# Following a minibinder across the surface of a NUDIX hydrolase

The starting design is a 90-residue minibinder that rests a helix and two flanking strands against a mostly helical patch of its target, a NUDIX hydrolase from Amycolatopsis.

Target sequence: MPRRSDEPRHREKTAEPCTEQVRKPVSADALIRDEDGRLLLVKPALKAFWDLPGGVVGPAESPRAAARGRIGEELGLAVDPGRLLVLEWVGPHESWAGQLMFVFDGGGLAAGRAEQVRPVGDSVEDTAFVTLDEARNLLRSDVMSLLEKSLIALLTGGCDYFELA

Starting design: MREVERFIEEFELRSPGRPPSRVRVEVVPERLSRGLFRVTLRYRSRDGGVRSLSARARLSSPRDLDDLVLAYLAQHLRATVTRVRDVSAD

Predicted complex (target, then binder):
Amino acid sequence: MPRRSDEPRHREKTAEPCTEQVRKPVSADALIRDEDGRLLLVKPALKAFWDLPGGVVGPAESPRAAARGRIGEELGLAVDPGRLLVLEWVGPHESWAGQLMFVFDGGGLAAGRAEQVRPVGDSVEDTAFVTLDEARNLLRSDVMSLLEKSLIALLTGGCDYFELA
Amino acid sequence: MREVERFIEEFELRSPGRPPSRVRVEVVPERLSRGLFRVTLRYRSRDGGVRSLSARARLSSPRDLDDLVLAYLAQHLRATVTRVRDVSAD
């Protein structure tokens, strides 16, 4: 079982709910590949590990819209996320509340577009198209597991729900 | 892509709280239609039993098959899976 870190991916802490409802952090990523099947990863600024493209889902947007928006904002890359590959509930760990993780099919990029992918602004400091083996050396173990699950769903035509306690 | 021929690969398995182990896996890709395959993985578990895992997959490159095998083994064996490299060949 992949070891979860003490600090959650893409999670933002809130000081207080604006309503009486319980709120759960949500993130949305996209699995994007080049023509050779290499996987697009991003290196967030100020973090130790690489990550999938995507980010936090805000209160007024769907998870699909959030993935599209974060990728556009951070990479200047216009993608149209397709079907859901994985929904993962990540349970609470120590001081961090649990969260929901969405991973969408982000499609393939033709060589000309793939070569133009680069960070925009300062939230992402690097990008790379990598093999699955290379990804293992760059990703935190829980993200690597999420990537593997997503790739299986992509290649088999599935949509899978998981719980990481 | 070498997608229609079966082959054998060796993998190292790592899991928390267990010593690393190795497994030899026969990979059997069977073309069902253009781009669609039934991929079967066969291996002998530590208890001597023969195990078989199958999935239908759309494979458009040899990398797709390689990636599917790694990811599928990791999921089903609940382990970190890496390909074994023969150090004597270096």

On the binder's helix, R63 hydrogen-bonds to the backbone of target D36, and D64 forms a salt bridge with target R33. Binder D67, L68, A71 and Q75 follow, covering target L132, E148, L151, I152 and L155. On one flank, binder A57 and R58 meet target L155; on the other, binder T80 and V81 meet target R136.

Each round applies script-chosen mutations to the best design so far. All structures and binding effects here come from computation, not from measurement.

## The helix and its neighboring strand

Round 1. Claim: the D67N/L68R variant is predicted to bind better than the starting design. Agree or disagree?

Prediction: Disagree; it binds far worse. Binder D67 lies against target L132 and L151, and binder L68 against target L155, but the variant has no reliable placement. A charged arginine is plausibly a poor substitute in a leucine-to-leucine contact, though either mutation could contribute.

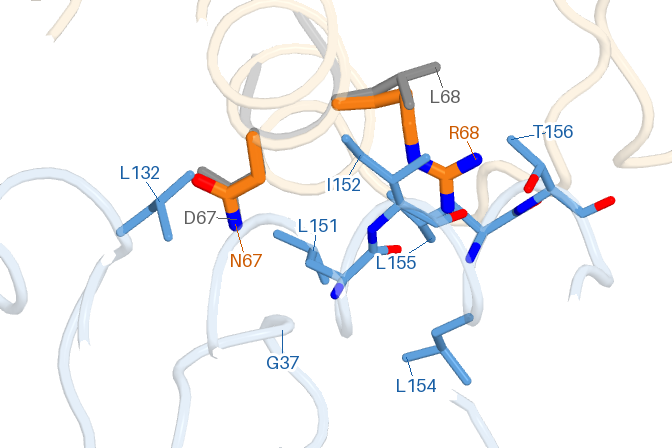
D67N/L68R laid onto the earlier pose near target L132, L151 and L155, with old side chains gray, new ones orange and target residues blue. Dashes in these pictures mark polar contacts in a single prediction; some don't hold up in repeat predictions, and the text doesn't count them.

Round 2. Does D64W/A71M/A74F reduce the binder's modelled hold on the target?

Prediction: Yes, the hold is greatly reduced, and no clear binding arrangement emerges. Tryptophan cannot reproduce binder D64's salt bridge to target R33. Binder A71 nestles against target E148 and I152, and binder A74 grazes that same glutamate, so larger side chains may also crowd the helix.

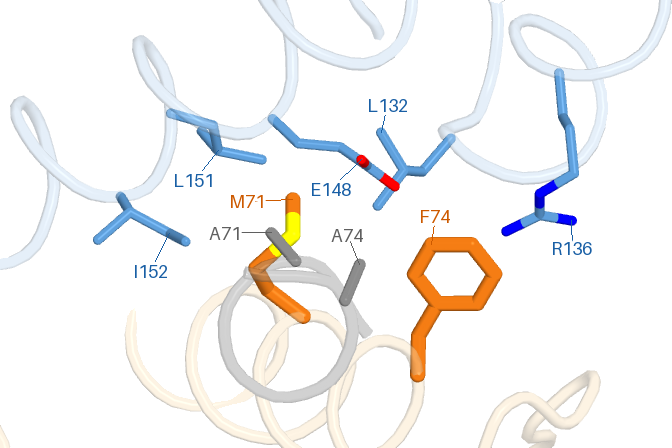
A71M and A74F near target L132, R136, E148, L151 and I152.

Round 3. Is A55G/L68R/Y72H something I'd regret ordering, going by computed binding?

Prediction: Probably; binding gets much worse. Binder A55 and Y72 only brush target T156 and I152, respectively, while binder L68 rests on target L155. The variant's position is uncertain, and this second loss with L68R suggests that the site prefers a hydrophobic residue.

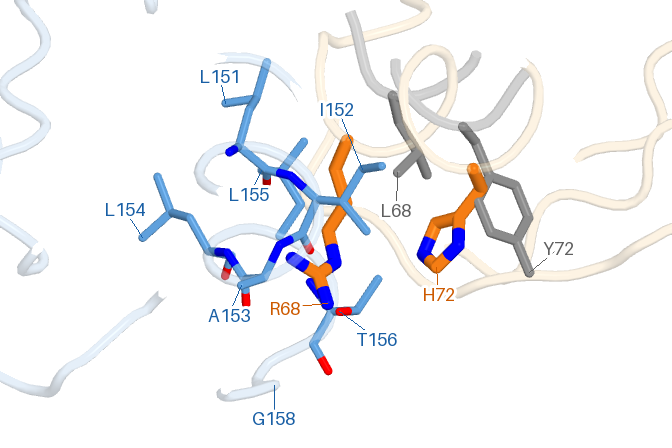
L68R and Y72H laid onto the earlier pose beside target I152, L155 and T156.

Round 4. Does R56Y/D64N/R78F leave predicted binding unchanged?

Prediction: No, binding goes down sharply, with no dependable fit to inspect. Beforehand, binder R56 skims target L155 and T156, and binder R78 has no lasting contact. That makes D64N the likeliest cause: asparagine keeps aspartate's size but lacks the charge that pairs with target R33.

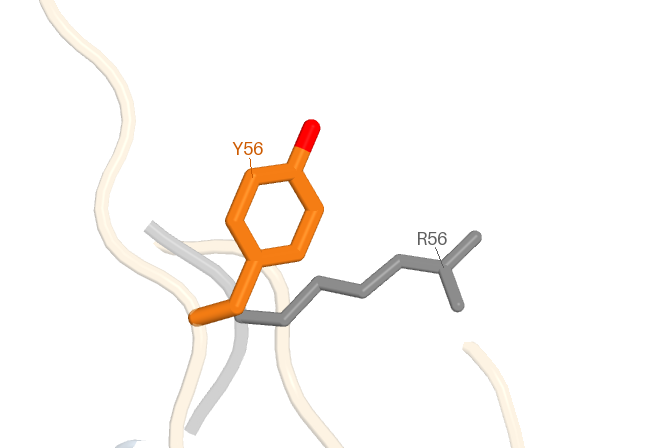
R56Y laid onto the earlier pose, with no target residue close enough to draw.

Round 5. Is the design expected to be a worse binder after R56I/D67Q?

Prediction: Yes, it binds far worse and cannot be placed with confidence. Binder R56 has only glancing contacts, whereas binder D67 faces target L132 and L151. Glutamine removes the charge but still offers those leucines a polar group, which may be part of the trouble.

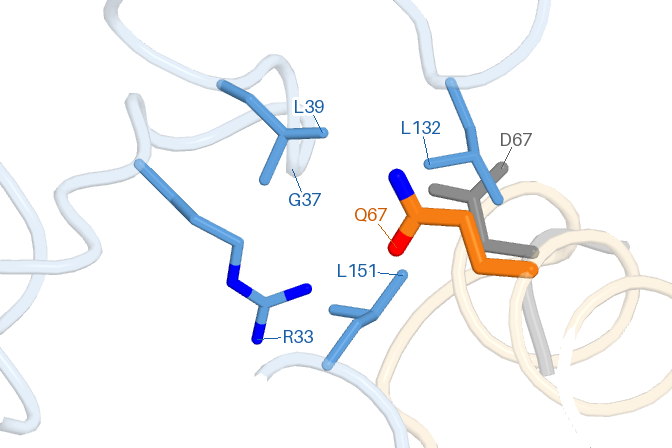
D67Q laid onto the earlier pose near target R33, G37, L39, L132 and L151.

Round 6. What's the likely effect of F7R/D67I?

Prediction: Likely a gain in binding. Binder position 7 makes no regular contact before or after, while position 67 shifts from target L132 and L151 to target L151 and L155. Binder L70 picks up target L132, and binder Q75 gains hydrogen bonds to target S145 and E148, although binder A57 loses its packing against target L155.

Isoleucine probably suits this leucine patch because, unlike aspartate, it has no charge to strip of water on burial. Neither mutation is tested alone, and both carry forward in the best design so far.

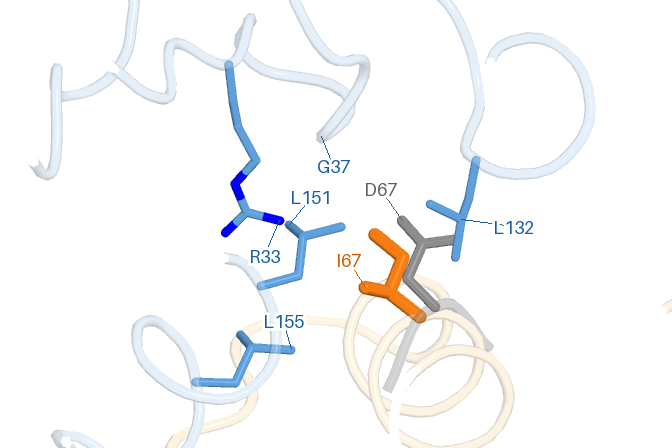
D67I among target R33, G37, L132, L151 and L155.

## The two ends of the helix

Round 7. Claim: D64F/Q75N/T82E gives better computed binding than the best design so far. Agree or disagree?

Prediction: Disagree; it binds much worse, and no convincing complex forms. Phenylalanine cannot supply binder D64's salt bridge, and asparagine may be too short for binder Q75's hydrogen bonds to target S145 and E148. Binder T82, which leans on target R136, changes too, so the blame is hard to divide.

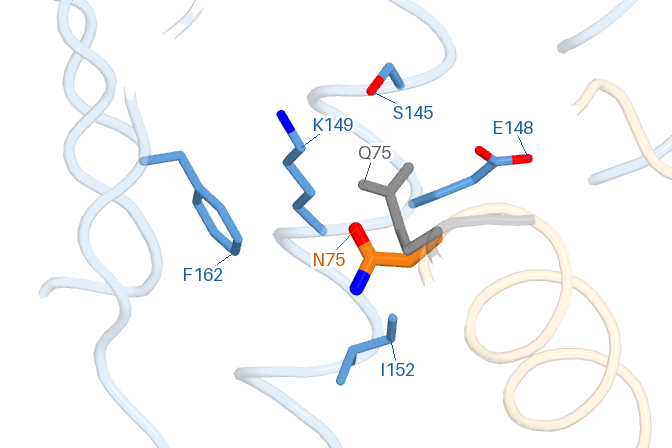
Q75N beside target S145, E148, K149, I152 and F162.

Round 8. If I may ask, does Y72N/Q75L loosen the predicted hold on the target?

Prediction: Yes, the hold is reduced. Binder position 72 still meets target I152, but leucine at binder position 75 cannot make glutamine's hydrogen bonds and keeps only the contact with target K149. Binder D64's salt bridge also disappears, along with packing by binder R63 and L70. The polar tip of binder Q75 may help seat the whole helix.

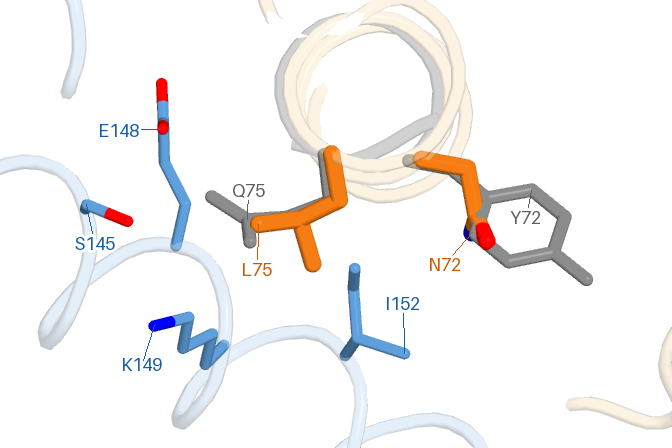
Q75L and Y72N near target S145, E148, K149 and I152.

Round 9. Would I regret ordering D64G/A71V/V81P, as far as modelled binding goes?

Prediction: Probably; binding gets far worse, and the docking is unresolved. Glycine removes the charge paired with target R33, valine adds bulk against target E148 and I152, and proline may distort the strand where binder V81's backbone hydrogen-bonds to target R136. Any of these could matter.

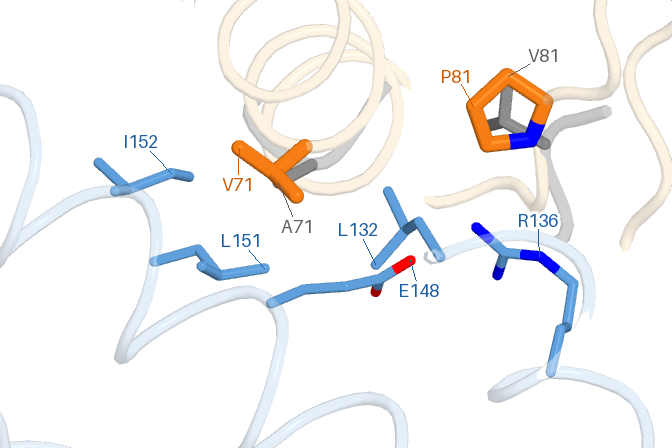
A71V and V81P near target L132, R136, E148, L151 and I152.

Round 10. Is binding expected to stay the same with R31P/R63A?

Prediction: No, binding goes down. Binder R63 hydrogen-bonds to target D36 and rests on target G37, while alanine hardly reaches either. Binder I67 gains contact with target G37, but binder V81 loses its bond to target R136. Binder position 31 has no stable contact in either form, though a proline in its strand could disturb the fold.

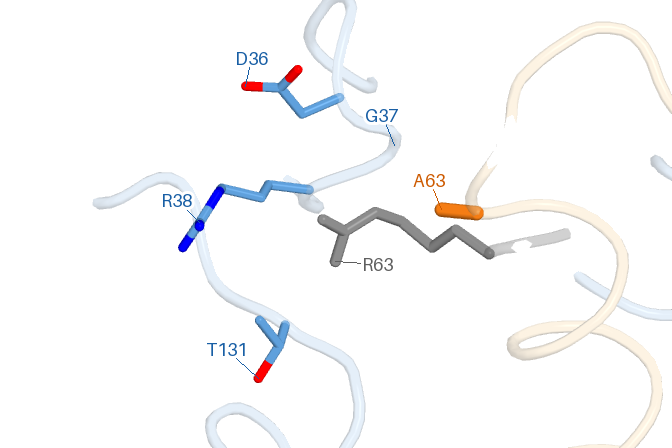
R63A beside target D36, G37, R38 and T131.

Round 11. Does Q75N/V81D/T82Y make a worse predicted binder than the best design so far?

Prediction: Yes, it binds far worse. Binder N75 loses the glutamine's hydrogen bonds and merely grazes target I152 and F162. Binder positions 81 and 82 both let go of target R136, the aspartate just brushing target S141, and the salt bridge to target R33 is lost. The damage appears to span helix and strand.

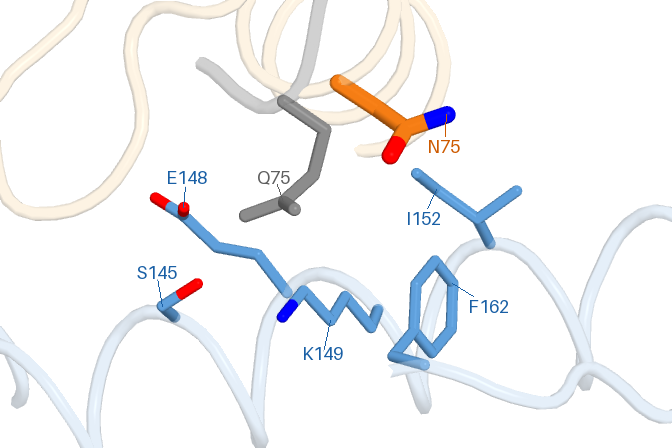
Q75N with target S145, E148, K149, I152 and F162.

Round 12. What is R58K/Y72M/Q75T likely to do?

Prediction: Likely a loss in binding. Binder K58 preserves the backbone hydrogen bond to target L155, and binder A57 regains its packing there. However, binder M72 eases away from target I152, and binder T75 retains only that isoleucine as a partner. Threonine is polar yet makes neither hydrogen bond, suggesting that reach matters here too.

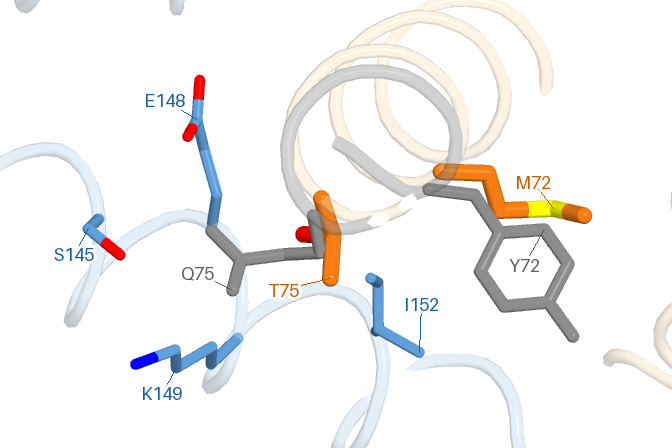
Q75T and Y72M near target S145, E148, K149 and I152.

## The rim and the flanking strands

Round 13. Claim: the R63Y/V81Q variant is modelled as a better binder than the best design so far. Agree or disagree?

Prediction: Disagree; it binds much worse. Binder Y63 lies against target D36 without arginine's hydrogen bond, and binder Q81 loses valine's link to target R136. That link uses the binder's backbone, so valine may help indirectly, through its preference for a strand conformation.

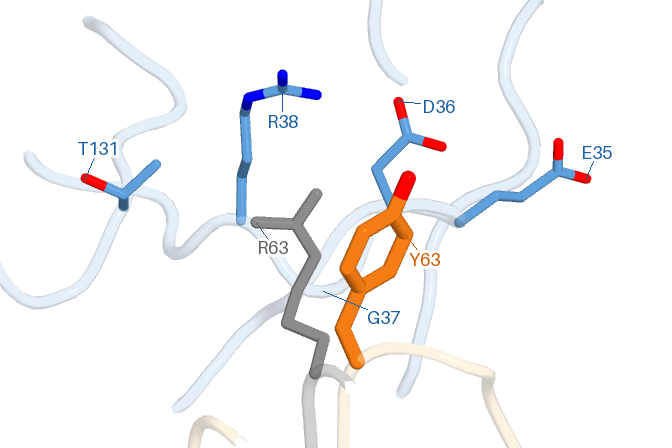
R63Y near target E35, D36, G37, R38 and T131.

Round 14. Does R56T/A74N weaken the computed grip on the target?

Prediction: Yes, the grip weakens. Binder position 56 still skims target L155 and T156, position 74 goes from grazing target E148 to packing against it, and binder R63 adds packing with target D36. These contacts do not explain the loss.

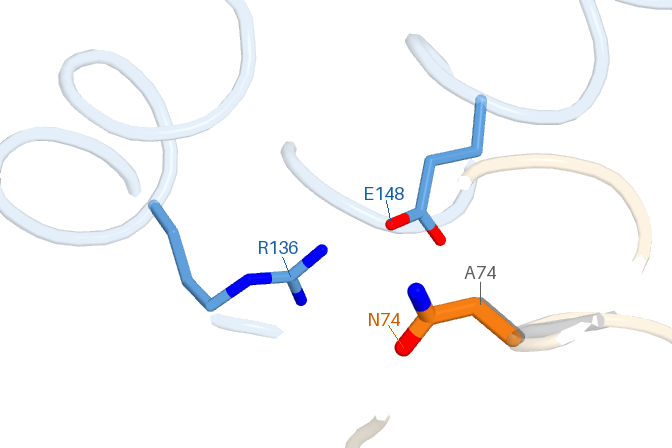
A74N beside target R136 and E148.

Round 15. Is R63Q/L68Q an order I'd regret, judging by expected binding?

Prediction: Probably; binding gets far worse, leaving no trustworthy placement. The mutations replace binder R63, which bonds to target D36, and binder L68, which covers target L155. As with arginine at binder position 68, a polar side chain seems ill suited to that greasy contact.

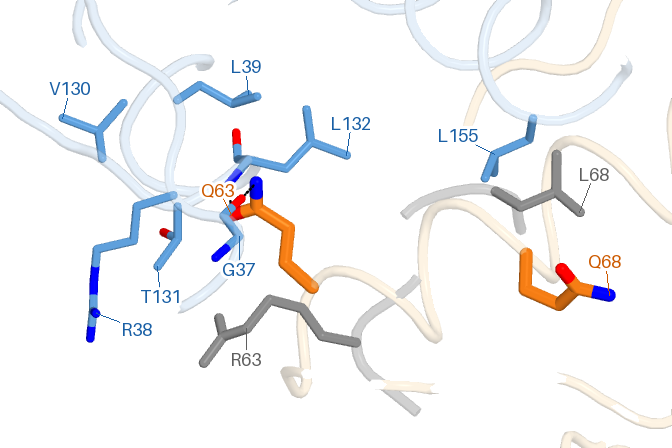
R63Q/L68Q near target G37, R38, L132 and L155.

Round 16. Does R56S/R58Y/V81E leave modelled binding where it is?

Prediction: No, binding falls steeply. Binder position 56 stays peripheral and Y58 keeps the backbone bond to target L155, but the binder shifts, its new E81 loses target R136, and the salt bridge to target R33 breaks. Every replacement of binder V81 accompanies a large predicted loss, though always alongside other mutations.

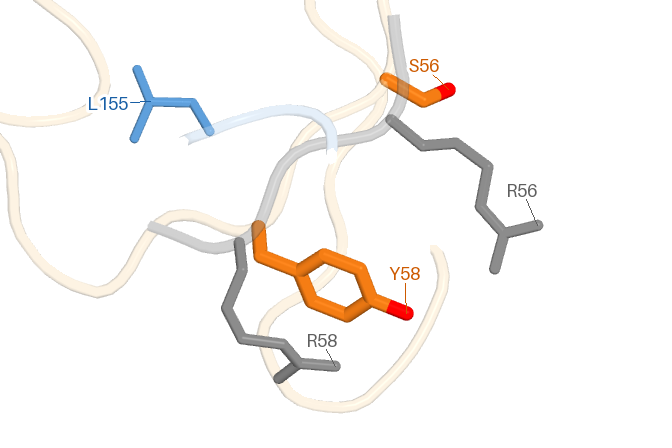
R58Y and R56S beside target L155.

Round 17. After S21F/R63A/T80E, is the design predicted to bind worse than the best design so far?

Prediction: No, it binds better, and all three mutations are kept. Binder position 21 has no consistent contact either way. Binder A63 gives up the hydrogen bond to target D36 but also removes a positive charge near target R38. Binder E80 rests against target R136 as threonine does, now with a complementary charge, although no salt bridge appears.

Better charge matching is a plausible explanation. Since R63A also features in the loss of round 10, its companions evidently matter, and no single mutation earns the credit.

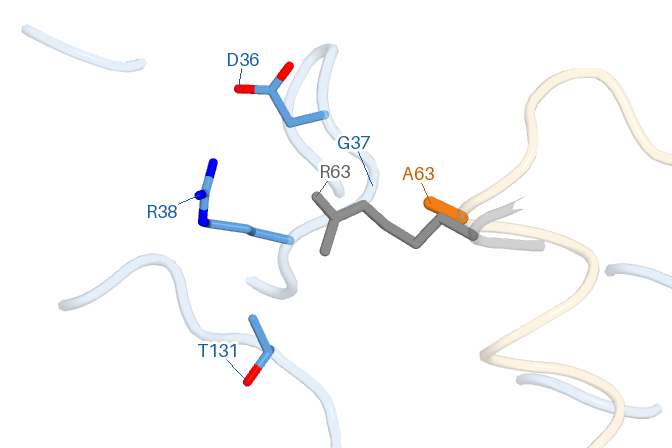
R63A near target D36, G37, R38 and T131.

## The whole interface

The best design overall comes from round 17 and carries F7R/S21F/R63A/D67I/T80E. It is predicted to bind far better than the start, with a confidently modelled interface.

Final design: MREVERRIEEFELRSPGRPPFRVRVEVVPERLSRGLFRVTLRYRSRDGGVRSLSARARLSSPADLDILVLAYLAQHLRAEVTRVRDVSAD

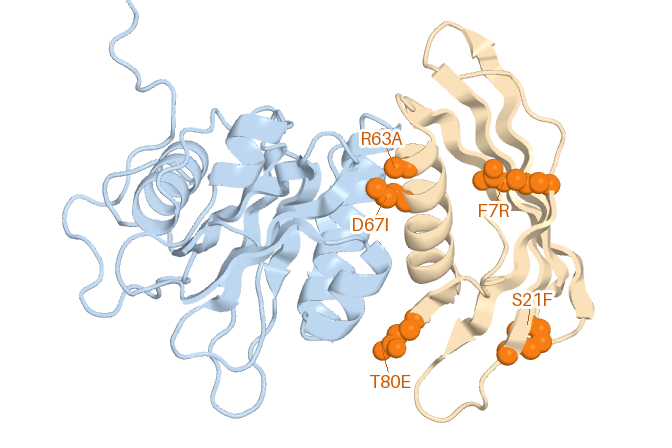
The final complex, with the target pale blue, the binder pale orange and side chains that differ from the start as orange spheres.

The predictions favor a hydrophobic center on the binder's helix, with I67, L68 and L70 covering target L132, L151 and L155, and a small A71 against target E148 and I152. Polar anchors flank that center: a negative binder D64 for target R33, and binder Q75, long enough to hydrogen-bond to target S145 and E148.

At the edges, they favor a backbone bond from binder position 58 to target L155, and they accommodate alanine at binder position 63 together with a glutamate at 80 beside target R136. Binder V81 looks worth keeping, even though its hydrogen bond is not among the final contacts.

Because every round combines mutations, the cautions are inferences. On the binder, the predictions argue against removing the charge at 64, placing polar residues at 67 or 68, enlarging the alanines at 71 and 74, and making position 75 shorter or nonpolar.